# Mutating a minibinder against Protein C10

The target is Protein C10 from Diptera, or possibly one domain of it.

Target sequence: MVCYFSPAIDSAIVVIASSSRIPVCSLPRPLDAVTMSYLSNFNNENAKQILMDIIRCVNQPDNSKKLSEAKASAGKEMMLMMQHVFPLVMQLQLEVIKSHGFPGNREGLVQFSQLIREMERDDMEIARLRSQIRAIYLPPIAINTTNDILI

Starting binder: PSAETAERVRDIAGDIVFDLQLVDIKSPRIRRNARRILRMALRLVPDHPELRRNIRSILRAIDANA

Here is the predicted structure of the unmutated complex.
């Protein structure tokens, strides 16, 4: 169980965090020997470098243009963004993690993502970088609608 | 709930969709767990209508792929 000590973010967040520790999908098999050797030496600095490389890749002009066009098509709908924006981000992540020794495929991206989720629980810089990447393919959070402000 | 809480809920929902799109798992147990987490997430953000609508869209997509 992951416990968050935060009075403003109460016990309900702890319950969700505890539930999300049970992976929606588990890794069903051991990684190959080359990947296992790399992962046994994988540390927070390696993770930060990869995350920064992903952000740098996303910000390259050609990639940024493609992402902006996909975002315009998807609007602010999470499922549409996951259908139209996320595949572009996924491809860029695959290219970056491949250059760092992960398999350049869906299984490799799942492995990388699960490692990062474990690390971001205890490393605020990793959490910040991961949040920046999520913000590329997820809709922003509005300050609860204007109606709540008027009430 | 705070904007920070809503952002964490969005990230959890996004991670669920991320996992479901990357791992072609048809397991009823995994689908039940994803639905349970998303329903709990809805209770945490009663005053974020756009986020709630997005979470409900994910729930519909999970049911459609059963």

All structures and outcomes here are predicted by a model, not measured, and real binding may differ.

## The charged stretch of helix 1

The first mutant is R10V/D15E. In binder helix 1, Arg10 lies against target Leu138 and Ile141 and hydrogen-bonds to the backbone of target Pro139. Binder Asp15 forms salt bridges with target Arg117 and Arg134, close to the like-charged target Glu120. The pair is predicted to be very harmful. The binder cannot be placed reliably, so the cause is uncertain: valine lacks arginine's reach, while glutamate keeps the charge but extends it farther.

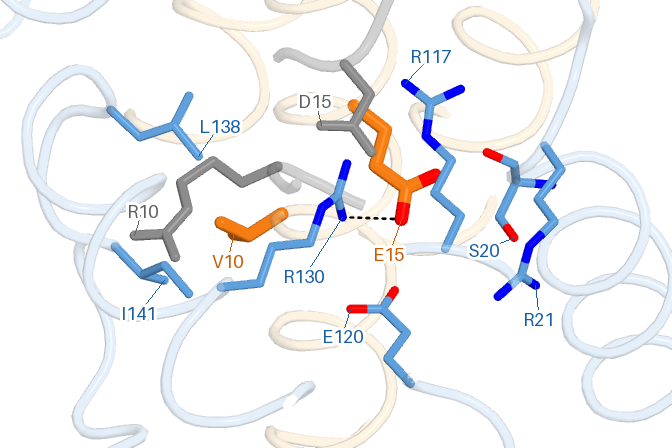
R10V/D15E near target Arg117, Glu120, Leu138 and Ile141, with old side chains gray, new ones orange and target residues blue. These views use one predicted model apiece and draw its polar contacts as dashes; the description keeps to bonds found in a majority of the models.

D15Y/L44F, again made from the starting binder, replaces the salt-bridging Asp15 along with Leu44, which meets target Ala12 and Ile16 from helix 2. It is computed to be unfavorable. No dependable arrangement emerges, though removing an acid from between two arginines is a plausible cost.

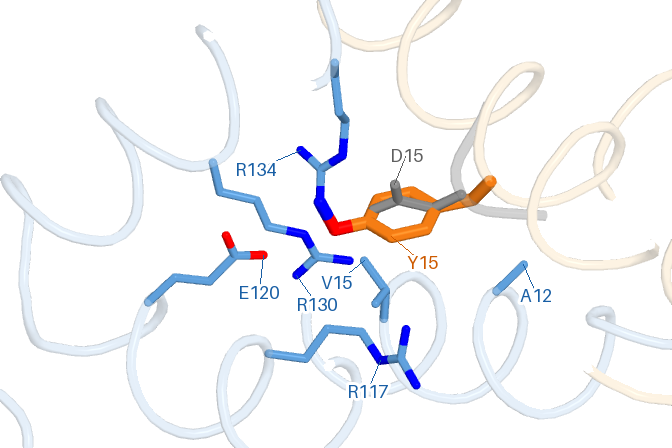
D15Y with target Arg117, Glu120, Arg130 and Arg134.

R10L/N33F changes binder Arg10, which reaches the target's Leu138–Ile141 loop, and Asn33 of helix 2, which grazes target Ile22. The prediction is strongly unfavorable, and the binder's position is unresolved. Both mutants that make position 10 hydrophobic fare badly, hinting that arginine matters, but neither isolates it.

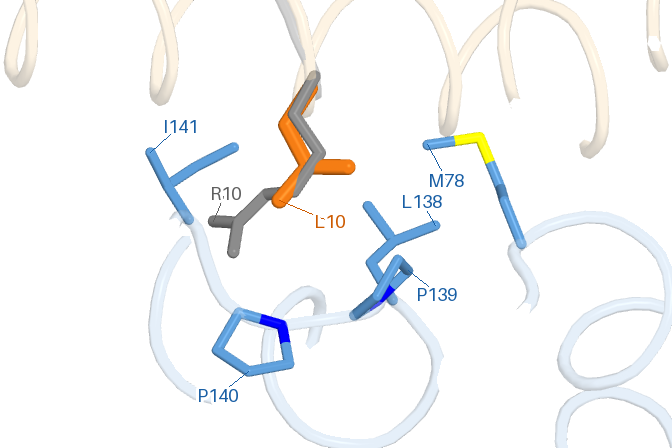
R10L laid onto the earlier design's pose, with target Met78 and Leu138 through Ile141.

D11Y replaces a helix 1 aspartate that rests against target Arg134 and forms a salt bridge with it. This mutation is predicted to be harmful. The tyrosine touches target Ser131 and Arg134, but the bridge is gone, and the binder shifts so that helix 2 loses target Ala12 and Ser19. A bulky ring probably fits this polar site less well than a compact hydrogen-bonding group.

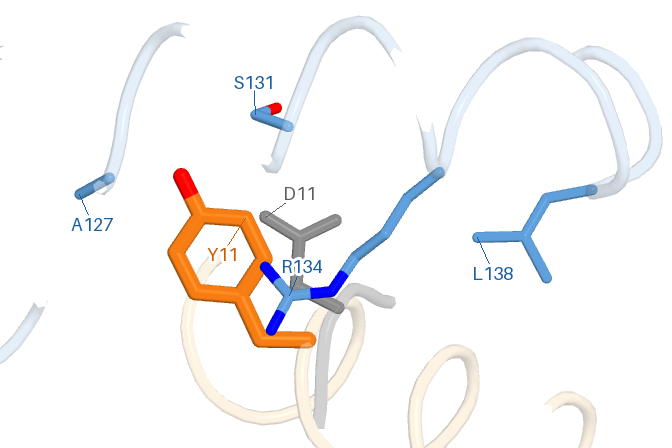
D11Y beside target Ala127, Ser131, Arg134 and Leu138.

D15Y/L22T alters the binder's arginine-paired Asp15 together with Leu22, which nestles among target Met90, Arg106, Leu109 and Val110. The computed effect is very unfavorable. There is no trustworthy structure to inspect, but the lost charge and a polar threonine in a greasy site could both contribute. The starting binder remains the working design.

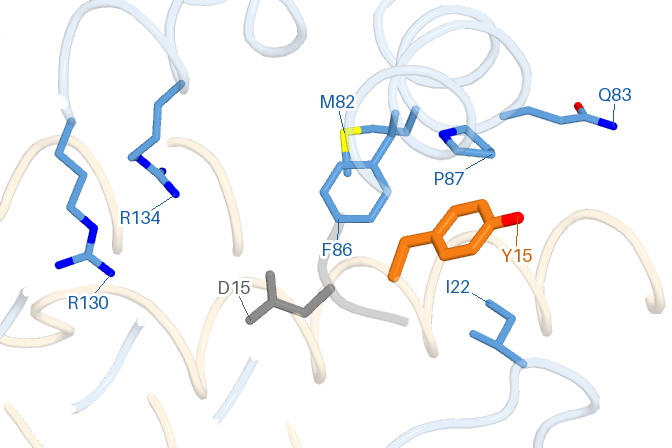
D15Y with target residues including Met82, Phe86, Arg130 and Arg134.

## The target's methionine patch and Pro139 loop

In Q21K/A61Y, the outgoing Gln21 of helix 1 touches target Met82 and hydrogen-bonds through its backbone to target Arg106, while Ala61 of helix 3 only brushes target Met79. The pair is predicted to be very helpful and becomes the working design.

Binder Lys21 lies along target Met82 and Phe86 and hydrogen-bonds to that methionine's backbone, while binder Tyr61 covers target Met79 and Met82. As the binder resettles, its Gly14 gains a backbone hydrogen bond to target Tyr137 and its Glu50 pairs with target Lys76, although its Arg10 loses the bond to target Pro139. Flexible methionines mold well around aromatic rings, and lysine offers a nonpolar stem with a donor at its tip, so either mutation could explain the gain.

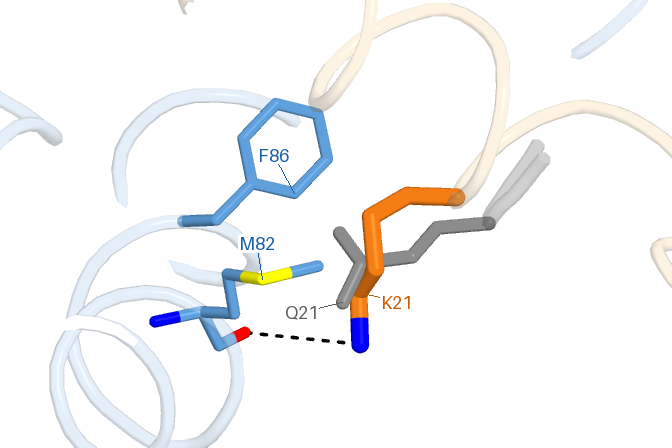
Q21K against target Met82 and Phe86.

A6I enlarges an alanine early in helix 1 that now touches target Ile143. It is computed to be favorable and is carried forward. Isoleucine keeps the same partner, probably covering more of its hydrophobic surface. An accompanying shift may also help: binder Arg10 hydrogen-bonds to target Ser131, and binder His48 reaches target Ile141 and the backbone of target Ala142.

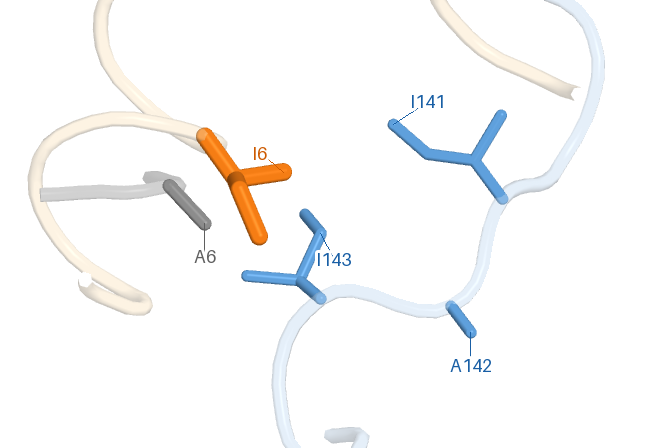
A6I alongside target Ile141, Ala142 and Ile143.

L22V/N54H changes binder Leu22, surrounded by target Phe86, Met90, Arg106, Leu109 and Val110, and Asn54 of helix 3, which touches target Met78 and Pro139. The combination is predicted to be helpful, and both mutations join the working design. Valine keeps target Phe86, Met90 and Leu109 and the backbone bond to target Arg106, while histidine adds target Ile141. Binder Asp15 is no longer close to target Glu120, and binder Glu50 loses its salt bridge. Fuller contact with the loop or reduced repulsion may be responsible, but neither mutation can be credited alone.

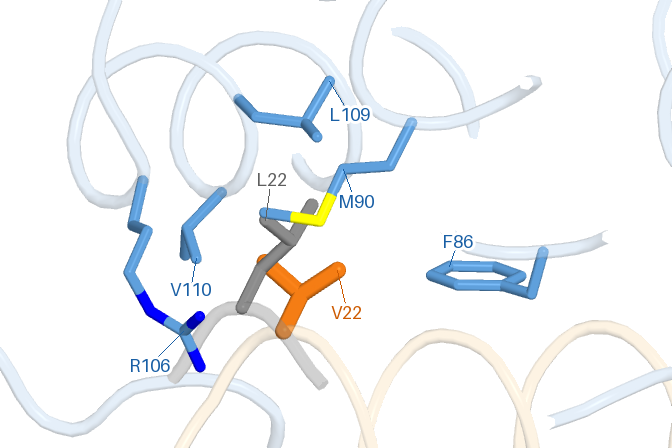
L22V among target Phe86, Met90, Arg106, Leu109 and Val110.

## Binder helices 2 and 3

R36L/L44F falls in helix 2, where Arg36 now has no lasting partner and Leu44 touches target Ile16. It is predicted to be harmless, with no gain, and is not kept. Binder Leu36 stays unengaged, Phe44 adds target Ala12, and binder Met40 meets target Ile16. Extra contact along this edge appears to count for little.

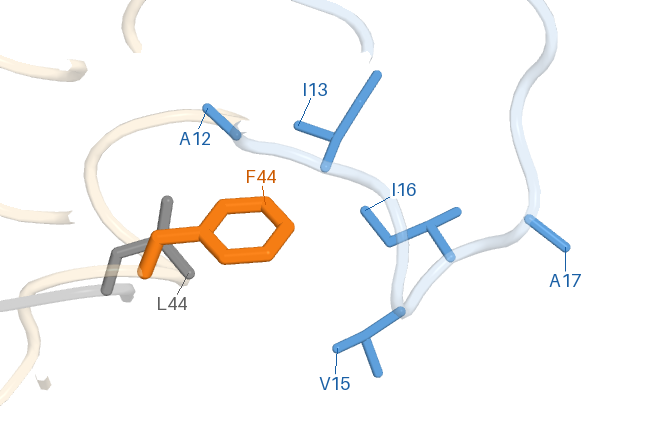
L44F near target Ala12, Ile13, Val15 and Ile16.

M40R/S57A replaces binder Met40, which has no consistent contact, and Ser57 of helix 3, which sits against target Met78. The computed effect is neutral, so the working design stands. Arginine finds no partner, and alanine preserves the methionine contact, suggesting that the serine hydroxyl is dispensable.

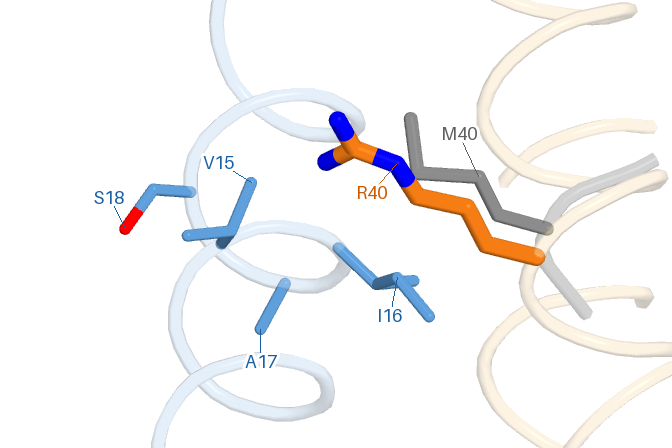
M40R with target Val15 through Ser18.

H54F swaps the binder histidine lying among target Met78, Pro139 and Ile141 for phenylalanine. This single change is predicted to be very harmful. The new ring keeps those neighbors and adds target Leu138, but the binder moves: its Asp11 loses a hydrogen bond to target Ser131, its Gly14 loses the bond to target Tyr137, and its Val17 leaves target Phe86. A larger, wholly nonpolar ring may fit here only by displacing helix 1.

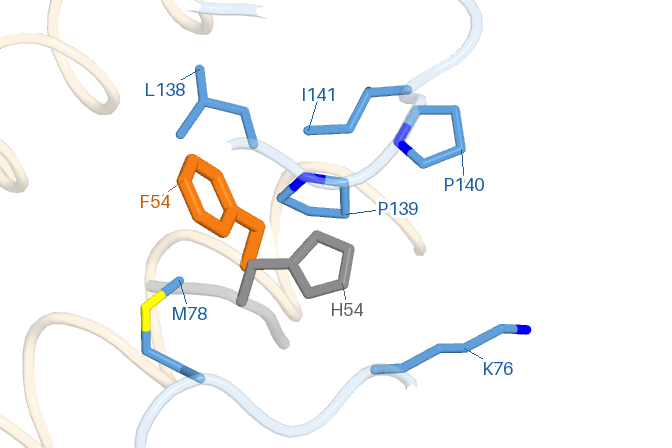
H54F with target Lys76, Met78 and Leu138 through Ile141.

## The rim of the interface

A3P/S57A changes binder Ala3, in marginal contact with target Ile143, and Ser57, next to target Met78. The pair is computed to be neither favorable nor unfavorable and is set aside. Proline settles against target Ile143, and alanine again holds the methionine contact. Proline is often tolerated in a helix's first turn, which may explain the lack of a penalty.

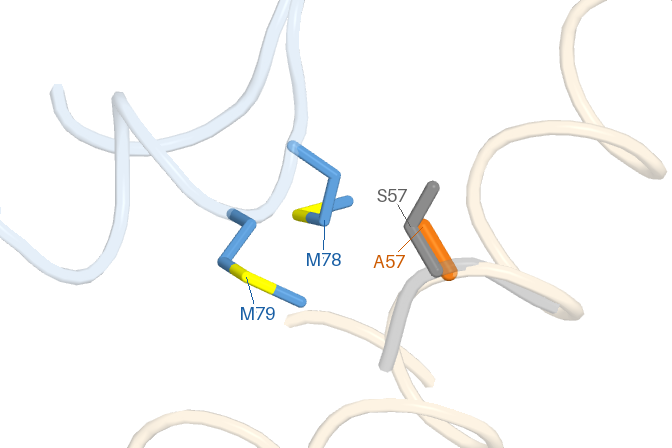
S57A beside target Met78 and Met79.

S27K puts a charge on a binder loop residue that has no stable contact with the target. The mutation is predicted to be harmless but brings no benefit, and it is not adopted. Lysine likewise finds no partner, presumably because it is too far away.

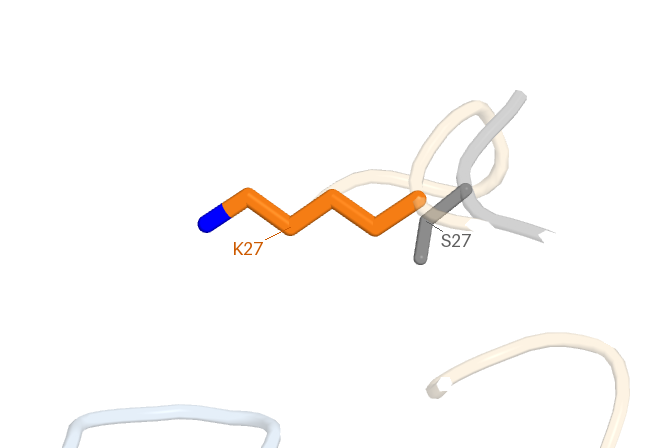
S27K, with no target residue near enough to draw.

## The middle of helix 1 and neighboring helix 2

F18M/D19T replaces binder Phe18, which presses against target Phe86, Leu109 and Ser113, and binder Asp19, which forms a salt bridge with target Arg117. The result is computed to be unfavorable. Methionine loses target Ser113, and threonine meets target Val15 and Ile16 in place of the arginine. Binder Asp15 also parts from target Arg117. Losing this charge network is a likely cost, though the missing aromatic ring may matter too.

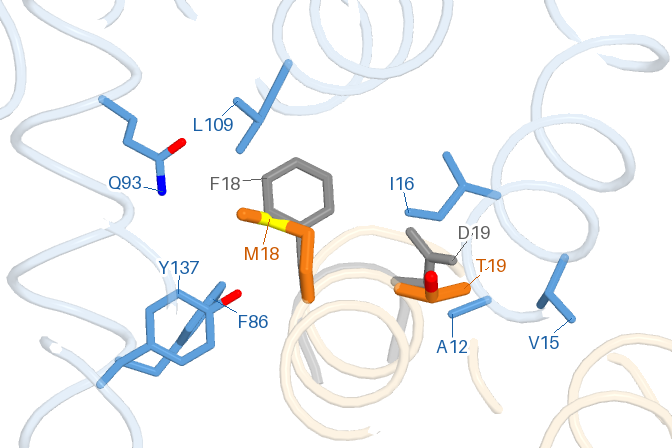
F18M/D19T with target Val15, Ile16, Phe86 and Leu109.

D11N neutralizes the binder aspartate that hydrogen-bonds to target Ser131 and pairs with target Arg134. It is predicted to be harmless, without improving on the working design, which keeps Asp11. Asparagine hydrogen-bonds to both partners. Taken with D11Y, this suggests that compact size and polarity matter more here than charge.

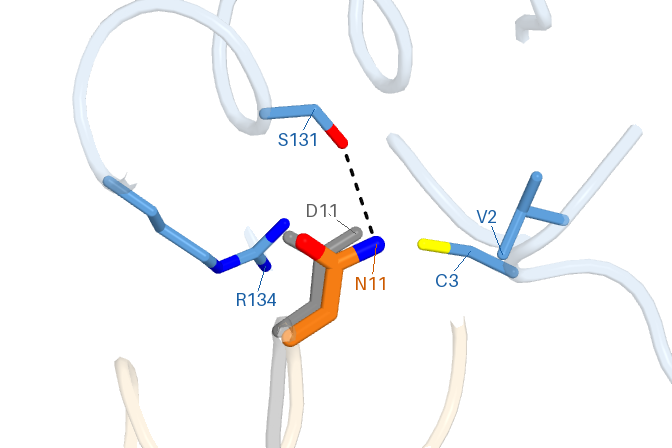
D11N near target Ser131 and Arg134.

M40R alone changes the helix 2 methionine that lacks a regular target partner. Its computed effect is neutral, and it is not retained. Arginine again makes no lasting contact, and the similar outcome of M40R/S57A implies that both mutations are individually tolerated.

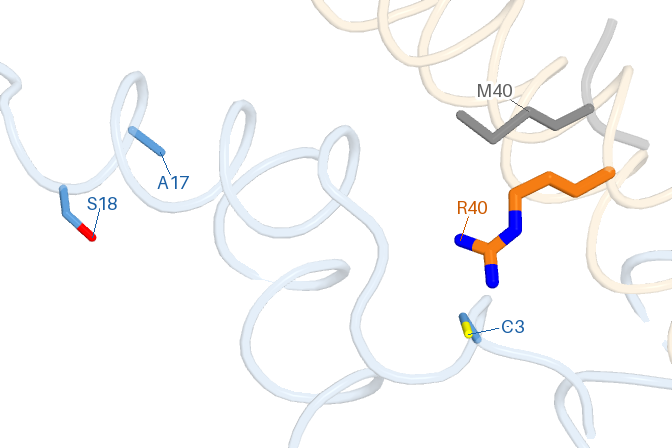
M40R with target Cys3, Ala17 and Ser18.

## The whole interface

The best design carries A6I/Q21K/L22V/N54H/A61Y. It is computed to be far more favorable than the starting binder, and its interface is modelled with confidence.

Final binder: PSAETIERVRDIAGDIVFDLKVVDIKSPRIRRNARRILRMALRLVPDHPELRRHIRSILRYIDANA

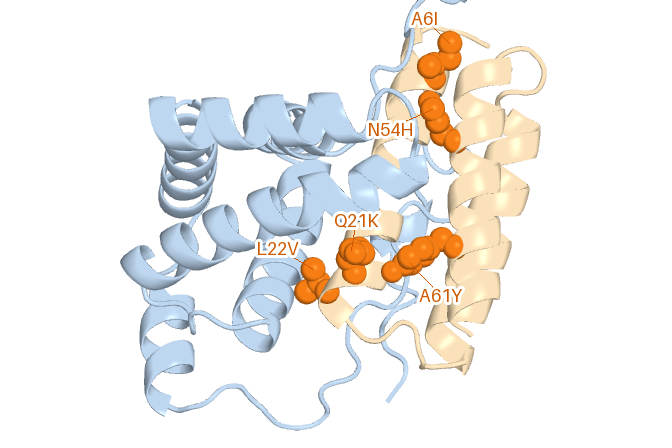
The final complex, with the target pale blue, the binder pale orange and side chains that differ from the start as orange spheres.

The predictions favor a binder whose helices 1 and 3 cover the target's hydrophobic patch of Met78, Met79, Met82, Phe86 and Leu109. The preferred binder combination has nonpolar side chains at 17, 18 and 22, lysine at 21 and tyrosine at 61. Along the target's Leu138–Ile143 loop, they favor binder Ile6 and His54, and probably the long, polar Arg10. Facing target Arg117 and Arg134, they favor aspartates at binder positions 15 and 19, on evidence from double mutants only, and a compact hydrogen-bonding residue at 11.

They disfavor tyrosine at binder position 11, phenylalanine at 54, and combinations that remove Arg10, strip the acids facing target Arg117 or make position 22 polar. The mutations tried at binder positions 3, 27, 36, 40 and 57 make little difference. Added nonpolar contact appears worthwhile only when the hydrogen bonds and salt bridges of helix 1 largely survive.